A nanobody on the active-site face of a phosphoglycerate mutase

The site poses a mixed chemical problem. Phosphoglycerate mutases move phosphate groups, and the pocket that does this is rich in positive charge. Around that charge lie aromatic rings, greasy patches and loops with exposed backbone. A binder has to answer all of these at once, with each kind of side chain in its proper place.

The target is a phosphoglycerate mutase from Eubacteriales, and the chain shown may be only one domain of it. The binder is a nanobody, a single antibody domain that makes contact mainly through three loops, CDR1, CDR2 and CDR3. Everything reported below, structures and outcomes alike, is computed by a structural model and plausible, but no experiment has checked it.

Target sequence: MKVIFIRHGEPNYTPCDERGFIGHGRALAPLSELGIVQAEKVALNSILSKSEIIVSSPYPRALQTAAIISRETGIKLNVEMDLREWEPDKTFQFKSSEEADTLYQDFCNCKGIYPKDEKRNWEEIDEIIDRINPVIHFYYKERYEKIIVVAHGGIIRRFTGEAKVQYCTPYSINYCGSFECFKWID
Starting binder sequence: QVQLQESGGGLVQAGGSLKLSCTASGLFEDPDVSGWFRQIARKKREFVASISWSGADKNYLDSVKGRFIISRDDAKNTLYLQMNSLKPEDTAVYYCAAADDDFFPTSSSFYTYWGQGTQVTVSS

Co-folded model of the target and the binder:
């Protein structure tokens, strides 16, 4: 099965920030005007030809990107909760920007892996891989030959090995029942 | 390799203004977010301001809101920080930075690329 990974277009966090939304509430952000143009442009890319389904993260920035691609291509759209971005707090309960910054700094210092005999609230890299693989495998078992996956930089880099994942840039990978996955990328 | 270089620092009296510039060298990939941080000796770097690639999102440290203006010129590939109504407390080394992700623009750990810094000194 051919998998075309696409990172969402540029988001606009201003509507969330003006309301004081912190953490998961900030993930409600829509695309920016540029983000909409980026999604419209990638929808015209010939690499998407003969794709059978678009599978999207539930986050508005990804889902809006996927909806624009679906509108321009006529390809059907599914939402998959487990395509969500890396989670700074698996309890969804952090209360401040300072907590979020501390969680992210610890994730970076640990290079995405818990120290021996320690637990953290942030999502390990292996937890990301373990929730994405079943999603891709489902479509493989359903005999899809080509799918579009609209997701996030923290997701896509686990499967591409790219340190930088550009907005609305397609990355084509073959799925033959598994992926070669990447750990921490410097 | 991307390298960032600040300019426009110096000595200024309280109530004065400075405009910092940051130019990038090497092959420029469009960063998701560009920002300014500052550091007082032996303290952690403090977030000052950030801007998304399109300029749709701007963030400011509360103490600089209304005094500092972040902007970017795509044609020149240059990041700016206009600093107005400067106070002695604004004295620091100012760093420009760029990130390949967009979610934590106020976290220094989020930024991949850093300049070497420019000194800003505000005399009373």
């Amino acid at each position: 099965m051919k998998v075309i990974f696409i990172r969402h277009g540029e988001p606009n966090y201003t509507p969330c920030d003006e309301r004081g939304f912190i953490g998961h509430g900030r993930a409600l952000a829509p695309l920016s005007e540029l983000g909409i143009v980026q999604a419209e442009k990638v929808a015209l890319n010939s690499i998407l030809s003969k794709s059978e389904i678009i599978v999207s993260s539930p986050y508005p920035r990804a889902l809006q990107t996927a909806a624009i691609i679906s509108r321009e291509t006529g390809i059907k759209l599914n939402v998959e909760m487990d395509l969500r971005e890396w989670e700074p707090d698996k309890t969804f309960q952090f209360k401040s920007s300072e907590e979020a910054d501390t969680l992210y700094q610890d994730f970076c210092n640990c290079k995405g892996i818990y120290p021996k005999d320690e637990k953290r609230n942030w999502e390990e890299i292996d937890e990301i891989i373990d929730r994405i693989n079943p999603v891709i495998h489902f479509y493989y078992k359903e005999r899809y030959e080509k799918i579009i996956v609209v997701a996030h930089g923290g997701i896509i880099r686990r499967f591409t090995g790219e340190a930088k994942v550009q907005y609305c840039t397609p990355y084509s990978i073959n799925y033959c029942g598994s992926f070669e996955c990447f750990k921490w990328i410097d | 390799q991307v390298q960032l270089q600040e300019s426009g620092g110096g000595l200024v009296q309280a109530g004065g203004s400075l405009k910092l510039s940051c130019t990038a060298s090497g092959l420029f990939e469009d960063p998701d977010v560009s920002g300014w941080f500052r550091q007082i000796a032996r303290k952690k770097r403090e977030f000052v301001a950030s801007i998304s690639w399109s300029g749709a999102d701007k963030n400011y440290l509360d103490s600089v809101k209304g005094r500092f203006i972040i902007s970017r010129d795509d044609a020149k590939n240059t990041l700016y920080l206009q600093m107005n109504s400067l106070k002695p407390e604004d004295t620091a080394v100012y760093y420009c930075a760029a990130a390949d992700d967009d979610f934590f623009p106020t976290s220094s750990s989020f930024y991949t690329y850093w300049g070497q810094g420019t000194q800003v000194t505000v005399s009373s």

Numbering runs sequentially along each chain and does not follow an antibody scheme. On the target, R7, R26, R61 and K164 supply positive charge; Y13, F94, Y104 and Y167 supply rings; N12, Y13, T14 and G23 lie along the rim. In the steps below, "the parent" is the best design so far, and each mutation is made on it.

Step 1. Mutation E29S, in CDR1. Once E29S is made, the binder is expected to grip the target about as tightly as the parent does, so the parent stays. In the parent, E29 only just reaches the target's K164 and Q166. The shorter S29 forms a hydrogen bond with Q166 instead. A likely reading is that this new bond roughly offsets the loss of a negative charge near a lysine.

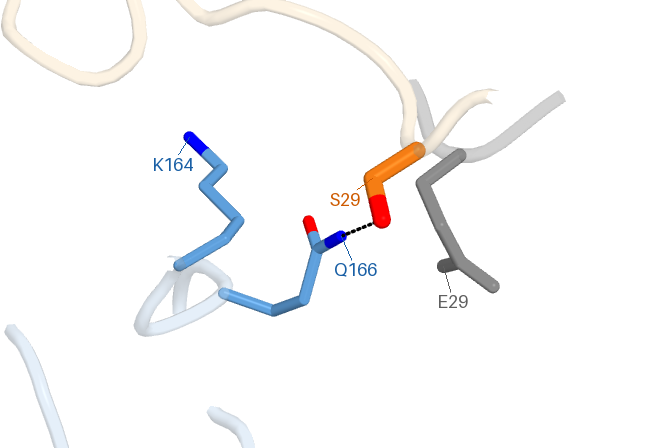
Close-up of E29S, with the old side chain in gray, the new one in orange and the target's K164 and Q166 in blue. In every panel, a dashed line is a polar contact in that particular model; only those that persist from model to model count as bonds in the text.

Step 2. Mutation F104S, in CDR3. According to the structural model, F104S greatly decreases binding to the target, and the parent stays. F104 lays its ring against the target's P88, A100 and Y104, a largely nonpolar surface. With serine there, the model finds no placement it can trust, so there are no new contacts to read. The probable reason is that serine is too small and too polar to replace a buried ring.

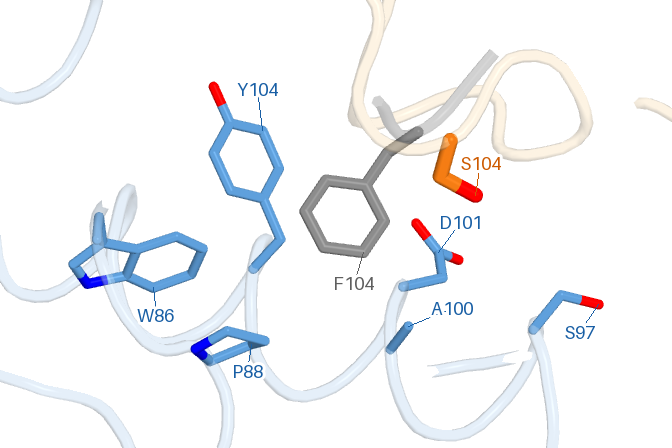
Close-up of F104S with the target's W86, P88, S97, A100, D101 and Y104.

Step 3. Mutations D57N + D101S, the first in CDR2 and the second in CDR3. Annotation // D57N + D101S // probably a far worse binder; the parent stays. D57 packs against the target's N12 and Y13, and its side chain hydrogen-bonds to the backbone of Y13 and T14 and to the T14 side chain. D101 sits near the target's E85, where two negative charges face each other. The model gives no dependable placement for either new residue. Relieving the repulsion at E85 might be expected to help, so the loss of charge at position 57 is a natural suspect, but the pair cannot be separated here.

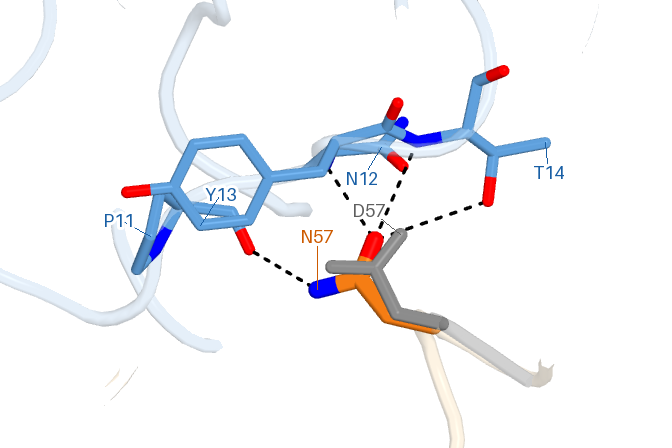
Close-up of D57N, from the step that pairs it with D101S, with the target's P11, N12, Y13 and T14.

Step 4. Mutation D57Q, in CDR2. Once D57Q is made, the binder is predicted to grip the target far more loosely than the parent does, and the parent stays. Q57 still reaches the rim: its side chain hydrogen-bonds to the backbone of P11 and Y13 and packs on N12. It loses both bonds to T14 and the packing on Y13. Elsewhere, the binder's W53 now packs on the target's L34, and D100 trades its salt bridge with K164 for a hydrogen bond from its own backbone. Glutamine is longer than aspartate and carries no charge, which probably explains why it cannot reproduce the original set of bonds.

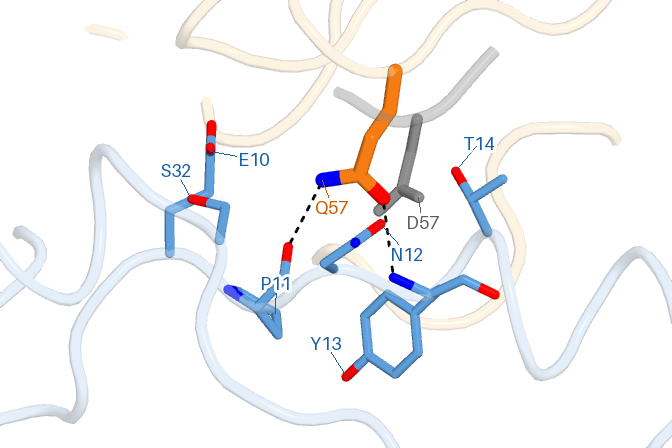
Close-up of D57Q with the target's E10, P11, N12, Y13, T14 and S32.

Step 5. Mutation S107A, in CDR3. According to the structural model, S107A increases binding to the target, so the design carrying it becomes the new parent. The local picture hardly moves: S107 packs on the target's D101, and so does A107. The salt bridge between the binder's D100 and K164 disappears, which would not by itself suggest a gain. The serine hydroxyl has no hydrogen bond to the target in the model, so losing it may cost little, but the contacts do not explain the improvement.

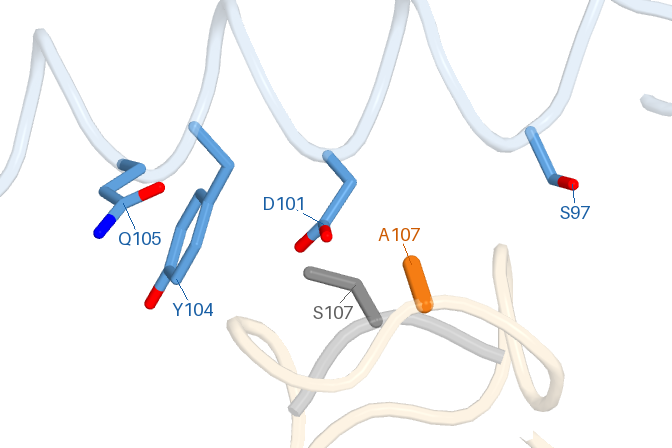
Close-up of S107A with the target's S97, D101, Y104 and Q105.

Step 6. Mutation A56V, in CDR2. Annotation // A56V // probably a neutral change; the parent stays. The backbone of residue 56 hydrogen-bonds to the target's T14 before and after. V56 adds packing on N12 and S32. Against that, the binder's D57 comes close to the target's D17, a like charge, and T106 loses its hydrogen bond to S97. The small gain in packing and these small costs may simply cancel.

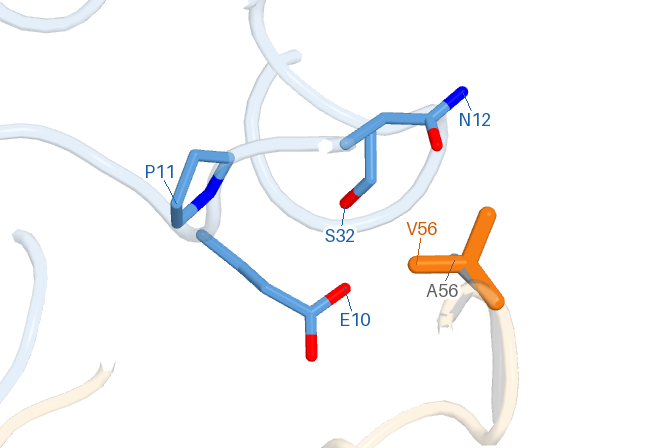
Close-up of A56V with the target's E10, P11, N12 and S32.

Step 7. Mutation F104Y, in CDR3. Once F104Y is made, the binder is expected to grip the target about as tightly as the parent does, and the parent stays. In this parent, F104 packs on the target's F94 and A100. Y104 keeps both, adds packing on R26 and S97, and hydrogen-bonds through its side chain to the backbone of G23. Meanwhile the binder's D102 loses its hydrogen bond to Y13. Tyrosine keeps the aromatic ring, which probably explains why the site tolerates it.

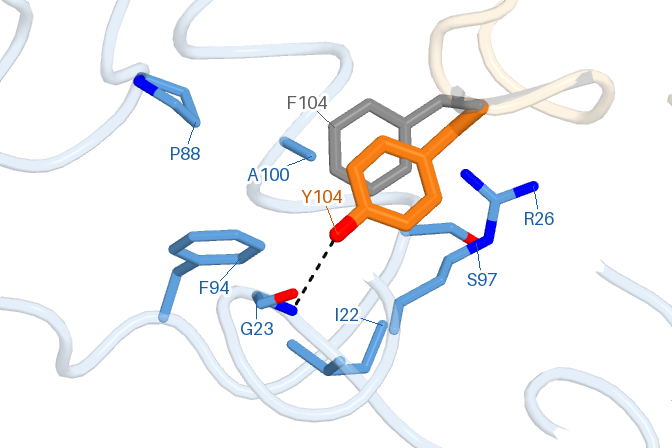
Close-up of F104Y with the target's I22, G23, R26, P88, F94, S97 and A100.

Step 8. Mutations F104W + P105E, neighbors in CDR3. According to the structural model, F104W + P105E greatly decreases binding to the target, and the parent stays. F104 packs on the target's F94 and A100, while P105 makes only slight contact with R26. The model reaches no reliable placement for the new pair. Tryptophan is aromatic but larger than phenylalanine, so crowding is possible; still, the step does not show which of the two mutations does the harm.

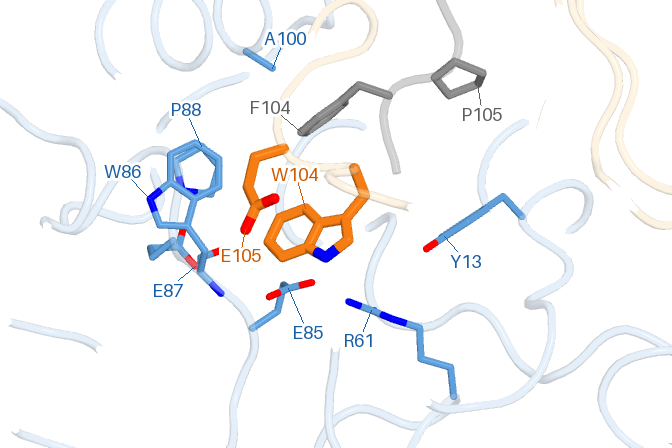
Close-up of F104W + P105E, laid onto the earlier design's pose, with the target's Y13, R61, E85, W86, E87, P88 and A100.

Step 9. Mutations D100F + F103Y, both in CDR3. Annotation // D100F + F103Y // probably a better binder; the double mutant becomes the new parent. D100 packs on the target's K164, and F100 does the same with a ring in place of a charge. F103 packs on Y13 and R26, with a backbone hydrogen bond to R26. Y103 keeps all of that, adds packing on R61, and hydrogen-bonds through its side chain to the backbone of G23 and A27. K164 also changes partners, losing a salt bridge with the binder's D32 and gaining one with E29. The tyrosine hydroxyl, which gives an aromatic residue polar reach, is a plausible source of the gain, but D100F arrives with it and may share the credit.

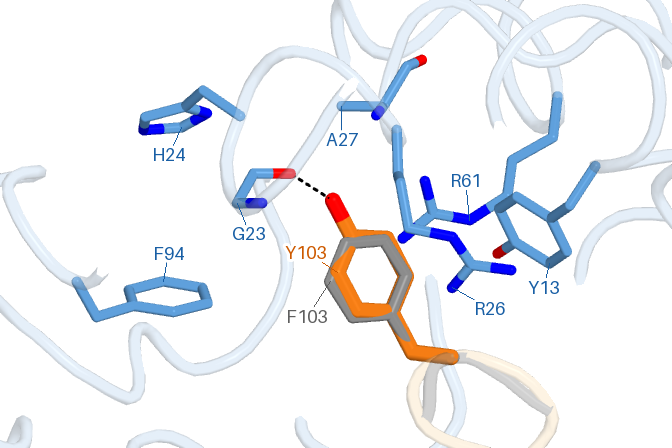
Close-up of F103Y, from the step that pairs it with D100F, with the target's Y13, G23, H24, R26, A27, R61 and F94.

Step 10. Mutations F104Y + S109A, both in CDR3. Once F104Y + S109A is made, the binder is predicted to grip the target more loosely than the parent does, and the parent stays. S109 is well bonded to the target's D101: its side chain hydrogen-bonds to both the backbone and the side chain of D101, and its own backbone adds another bond. A109 keeps only the packing on Y104 and Q105. Y104 holds F94 and A100 but loses P88. Further off, Y103 loses its bond to the backbone of A27, L27 packs on K164, and E29 nears the like-charged E162. Alanine has no hydroxyl to bond with D101, which may well account for part of the loss, though the two mutations are not separated.

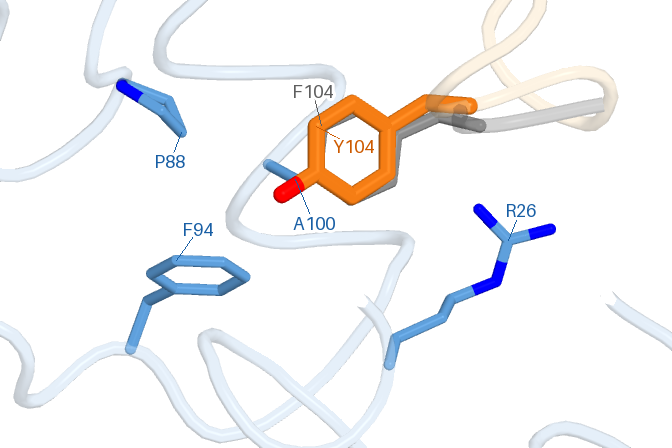
Close-up of F104Y, from the step that pairs it with S109A, with the target's R26, P88, F94 and A100.

Step 11. Mutation P105Y, in CDR3. According to the structural model, P105Y decreases binding to the target, and the parent stays. P105 lies at the edge of the interface, only brushing the target's R26. Y105 does little more, skimming D17 and R26. The larger side chain thus gains no firm contact, but the contacts do not show why the prediction falls.

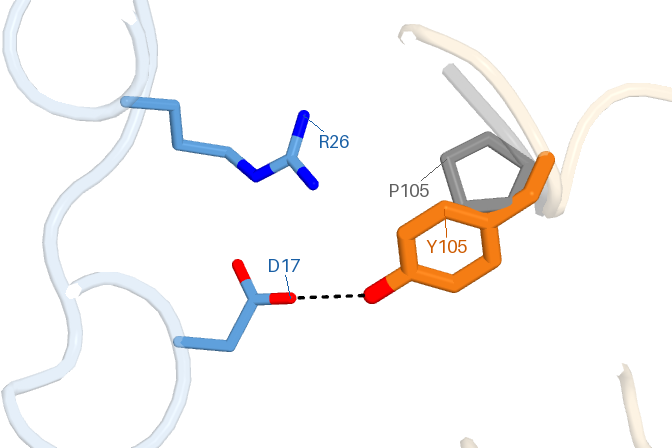
Close-up of P105Y with the target's D17 and R26.

Step 12. Mutations W53R + F104Y, in CDR2 and CDR3. Annotation // W53R + F104Y // probably a worse binder; the parent stays. W53 sits loosely near the target's E10 and L34. R53 looks busier: it packs on L34 and Y167, its side chain hydrogen-bonds to Q166, and its backbone bonds to E10. Y104 gains a side-chain bond to the backbone of G23 and packing on R26, keeps F94 and A100, and loses P88. The binder's Y103, however, gives up its own bond to G23 and its packing on Y13, turning to E85 instead, and E29 no longer packs on K164. Two neighboring tyrosines may be competing for the same polar spot at G23, but the effect of W53R cannot be told apart.

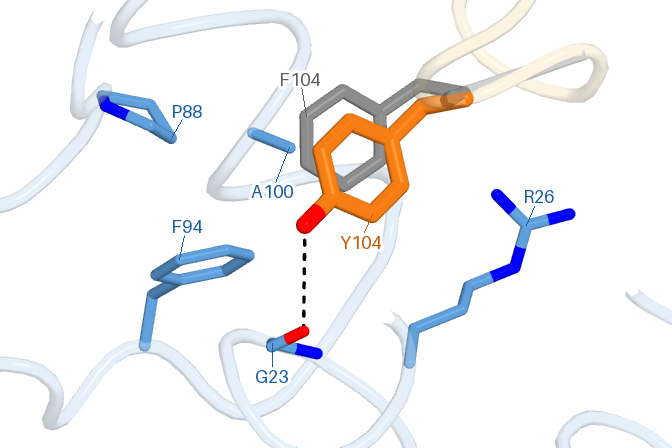
Close-up of F104Y, from the step that pairs it with W53R, with the target's G23, R26, P88, F94 and A100.

Step 13. Mutation A56V, in CDR2, now tried on the newer parent. Once A56V is made, the binder is expected to grip the target about as tightly as the parent does, and the parent stays. The backbone bond to the target's T14 is again intact, and V56 again packs on N12 and S32. This time no other contact changes. The added methyl groups probably cover too little surface to matter.

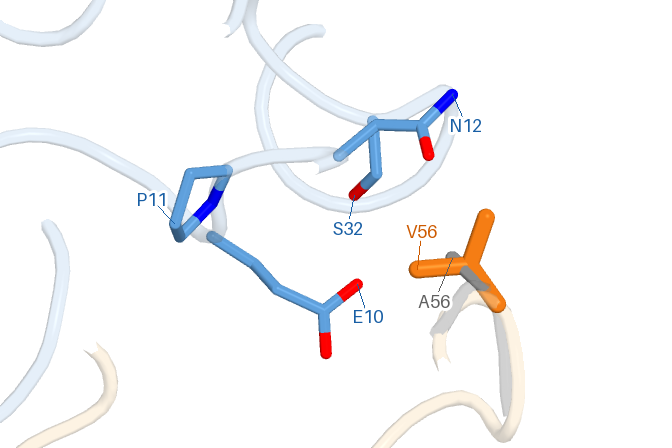
Close-up of A56V with the target's E10, P11, N12 and S32.

Step 14. Mutation F104I, in CDR3. According to the structural model, F104I greatly decreases binding to the target, and the parent stays. F104 packs on the target's P88, F94 and A100; I104 keeps only A100. The neighbors shift too: Y103 leaves Y13 and R26 to pack on P88, F100 packs on Q166, and E29 stops packing on K164. Isoleucine is greasy but has no ring, so nonpolar character alone is probably not enough here.

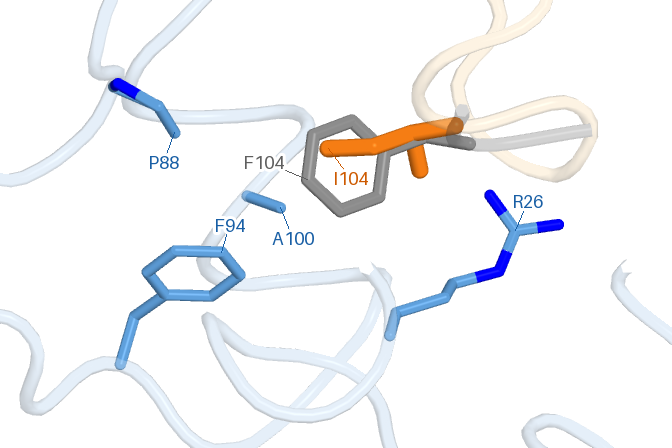
Close-up of F104I with the target's R26, P88, F94 and A100.

Step 15. Mutations Y103D + F110S, both in CDR3. Annotation // Y103D + F110S // probably a worse binder; the parent stays. Y103 packs on the target's Y13, R26 and R61 and bonds to the backbone of G23, A27 and R26. D103 replaces all this with a salt bridge to R61, and it sits near the like-charged E85. F110 packs on Y104, which S110 hardly reaches. Around them, D102 loses its packing and hydrogen bond with Y13, D101 gains a bond to Y104, and F104 swaps F94 for W86 and Y104. One salt bridge probably does not repay the loss of two aromatic side chains, though the share of each is unknown.

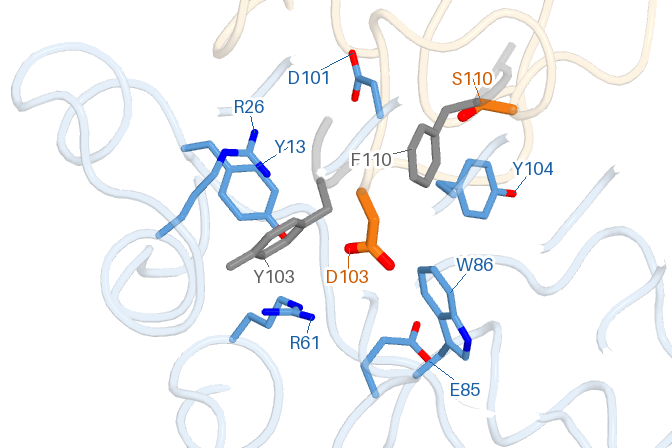
Close-up of Y103D + F110S with the target's Y13, R26, R61, E85, W86, D101 and Y104.

Step 16. Mutation D32I, in CDR1. Once D32I is made, the binder is predicted to grip the target far more loosely than the parent does, and the parent stays. D32 forms a salt bridge with the target's R7 and packs on Y167. For I32 the model offers no placement worth trusting. Isoleucine has no charge to pair with an arginine, which is the likeliest reason for the drop.

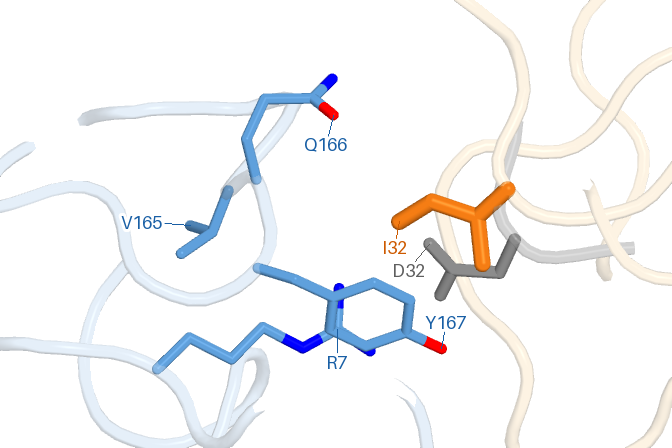
Close-up of D32I with the target's R7, V165, Q166 and Y167.

The best design overall is therefore the parent left standing after step 16: the starting nanobody with S107A, D100F and F103Y. It is predicted to bind better than the start.

Final binder sequence: QVQLQESGGGLVQAGGSLKLSCTASGLFEDPDVSGWFRQIARKKREFVASISWSGADKNYLDSVKGRFIISRDDAKNTLYLQMNSLKPEDTAVYYCAAAFDDYFPTASSFYTYWGQGTQVTVSS

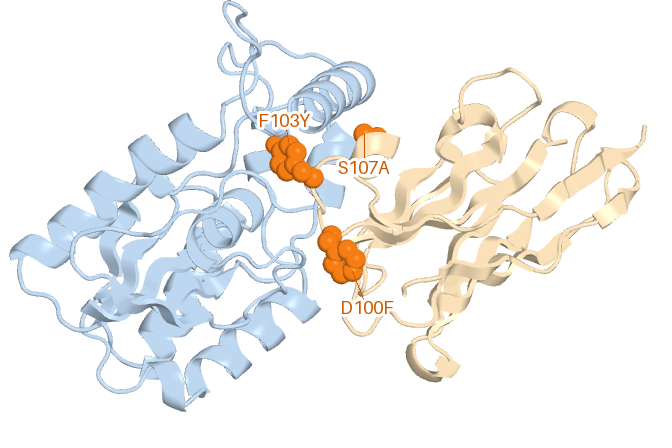
The whole final complex, with the target in pale blue, the binder in pale orange and the side chains that differ from the start as orange spheres.

What this target wants from a binder, as far as the predictions go, is charge at a few fixed points and aromatic rings between them. At position 32 they favor an aspartate facing the target's R7, and a greasy replacement is to be avoided. At position 57 they favor aspartate on the N12–T14 rim: glutamine fares far worse alone, and asparagine does so in a pair. D102 also pairs with R7 in the model, but no step tests it.

Position 104 needs an aromatic side chain of the right size against P88, F94 and A100. Phenylalanine serves, and tyrosine is neutral when tried alone, though both pairs containing it are predicted to be worse. Serine and isoleucine are to be avoided, and tryptophan is doubtful, having been tried only beside P105E. At position 103, tyrosine seems well suited, combining ring packing with bonds to the backbone of G23 and A27, while aspartate looks poor; both were tested only in pairs. F100 against K164 belongs to the same favorable pair as Y103.

At the D101 end of the site, alanine is favored at position 107, while serine at 109 appears worth keeping for its hydrogen bonds, again on paired evidence. Positions 29 and 56 are forgiving in the single changes tried. Proline at 105 is best left alone: tyrosine is predicted to be worse there, and glutamate appears only in a failing pair. The broader lesson is that a new contact does not ensure a better prediction, especially when it disturbs the residues that already hold the interface.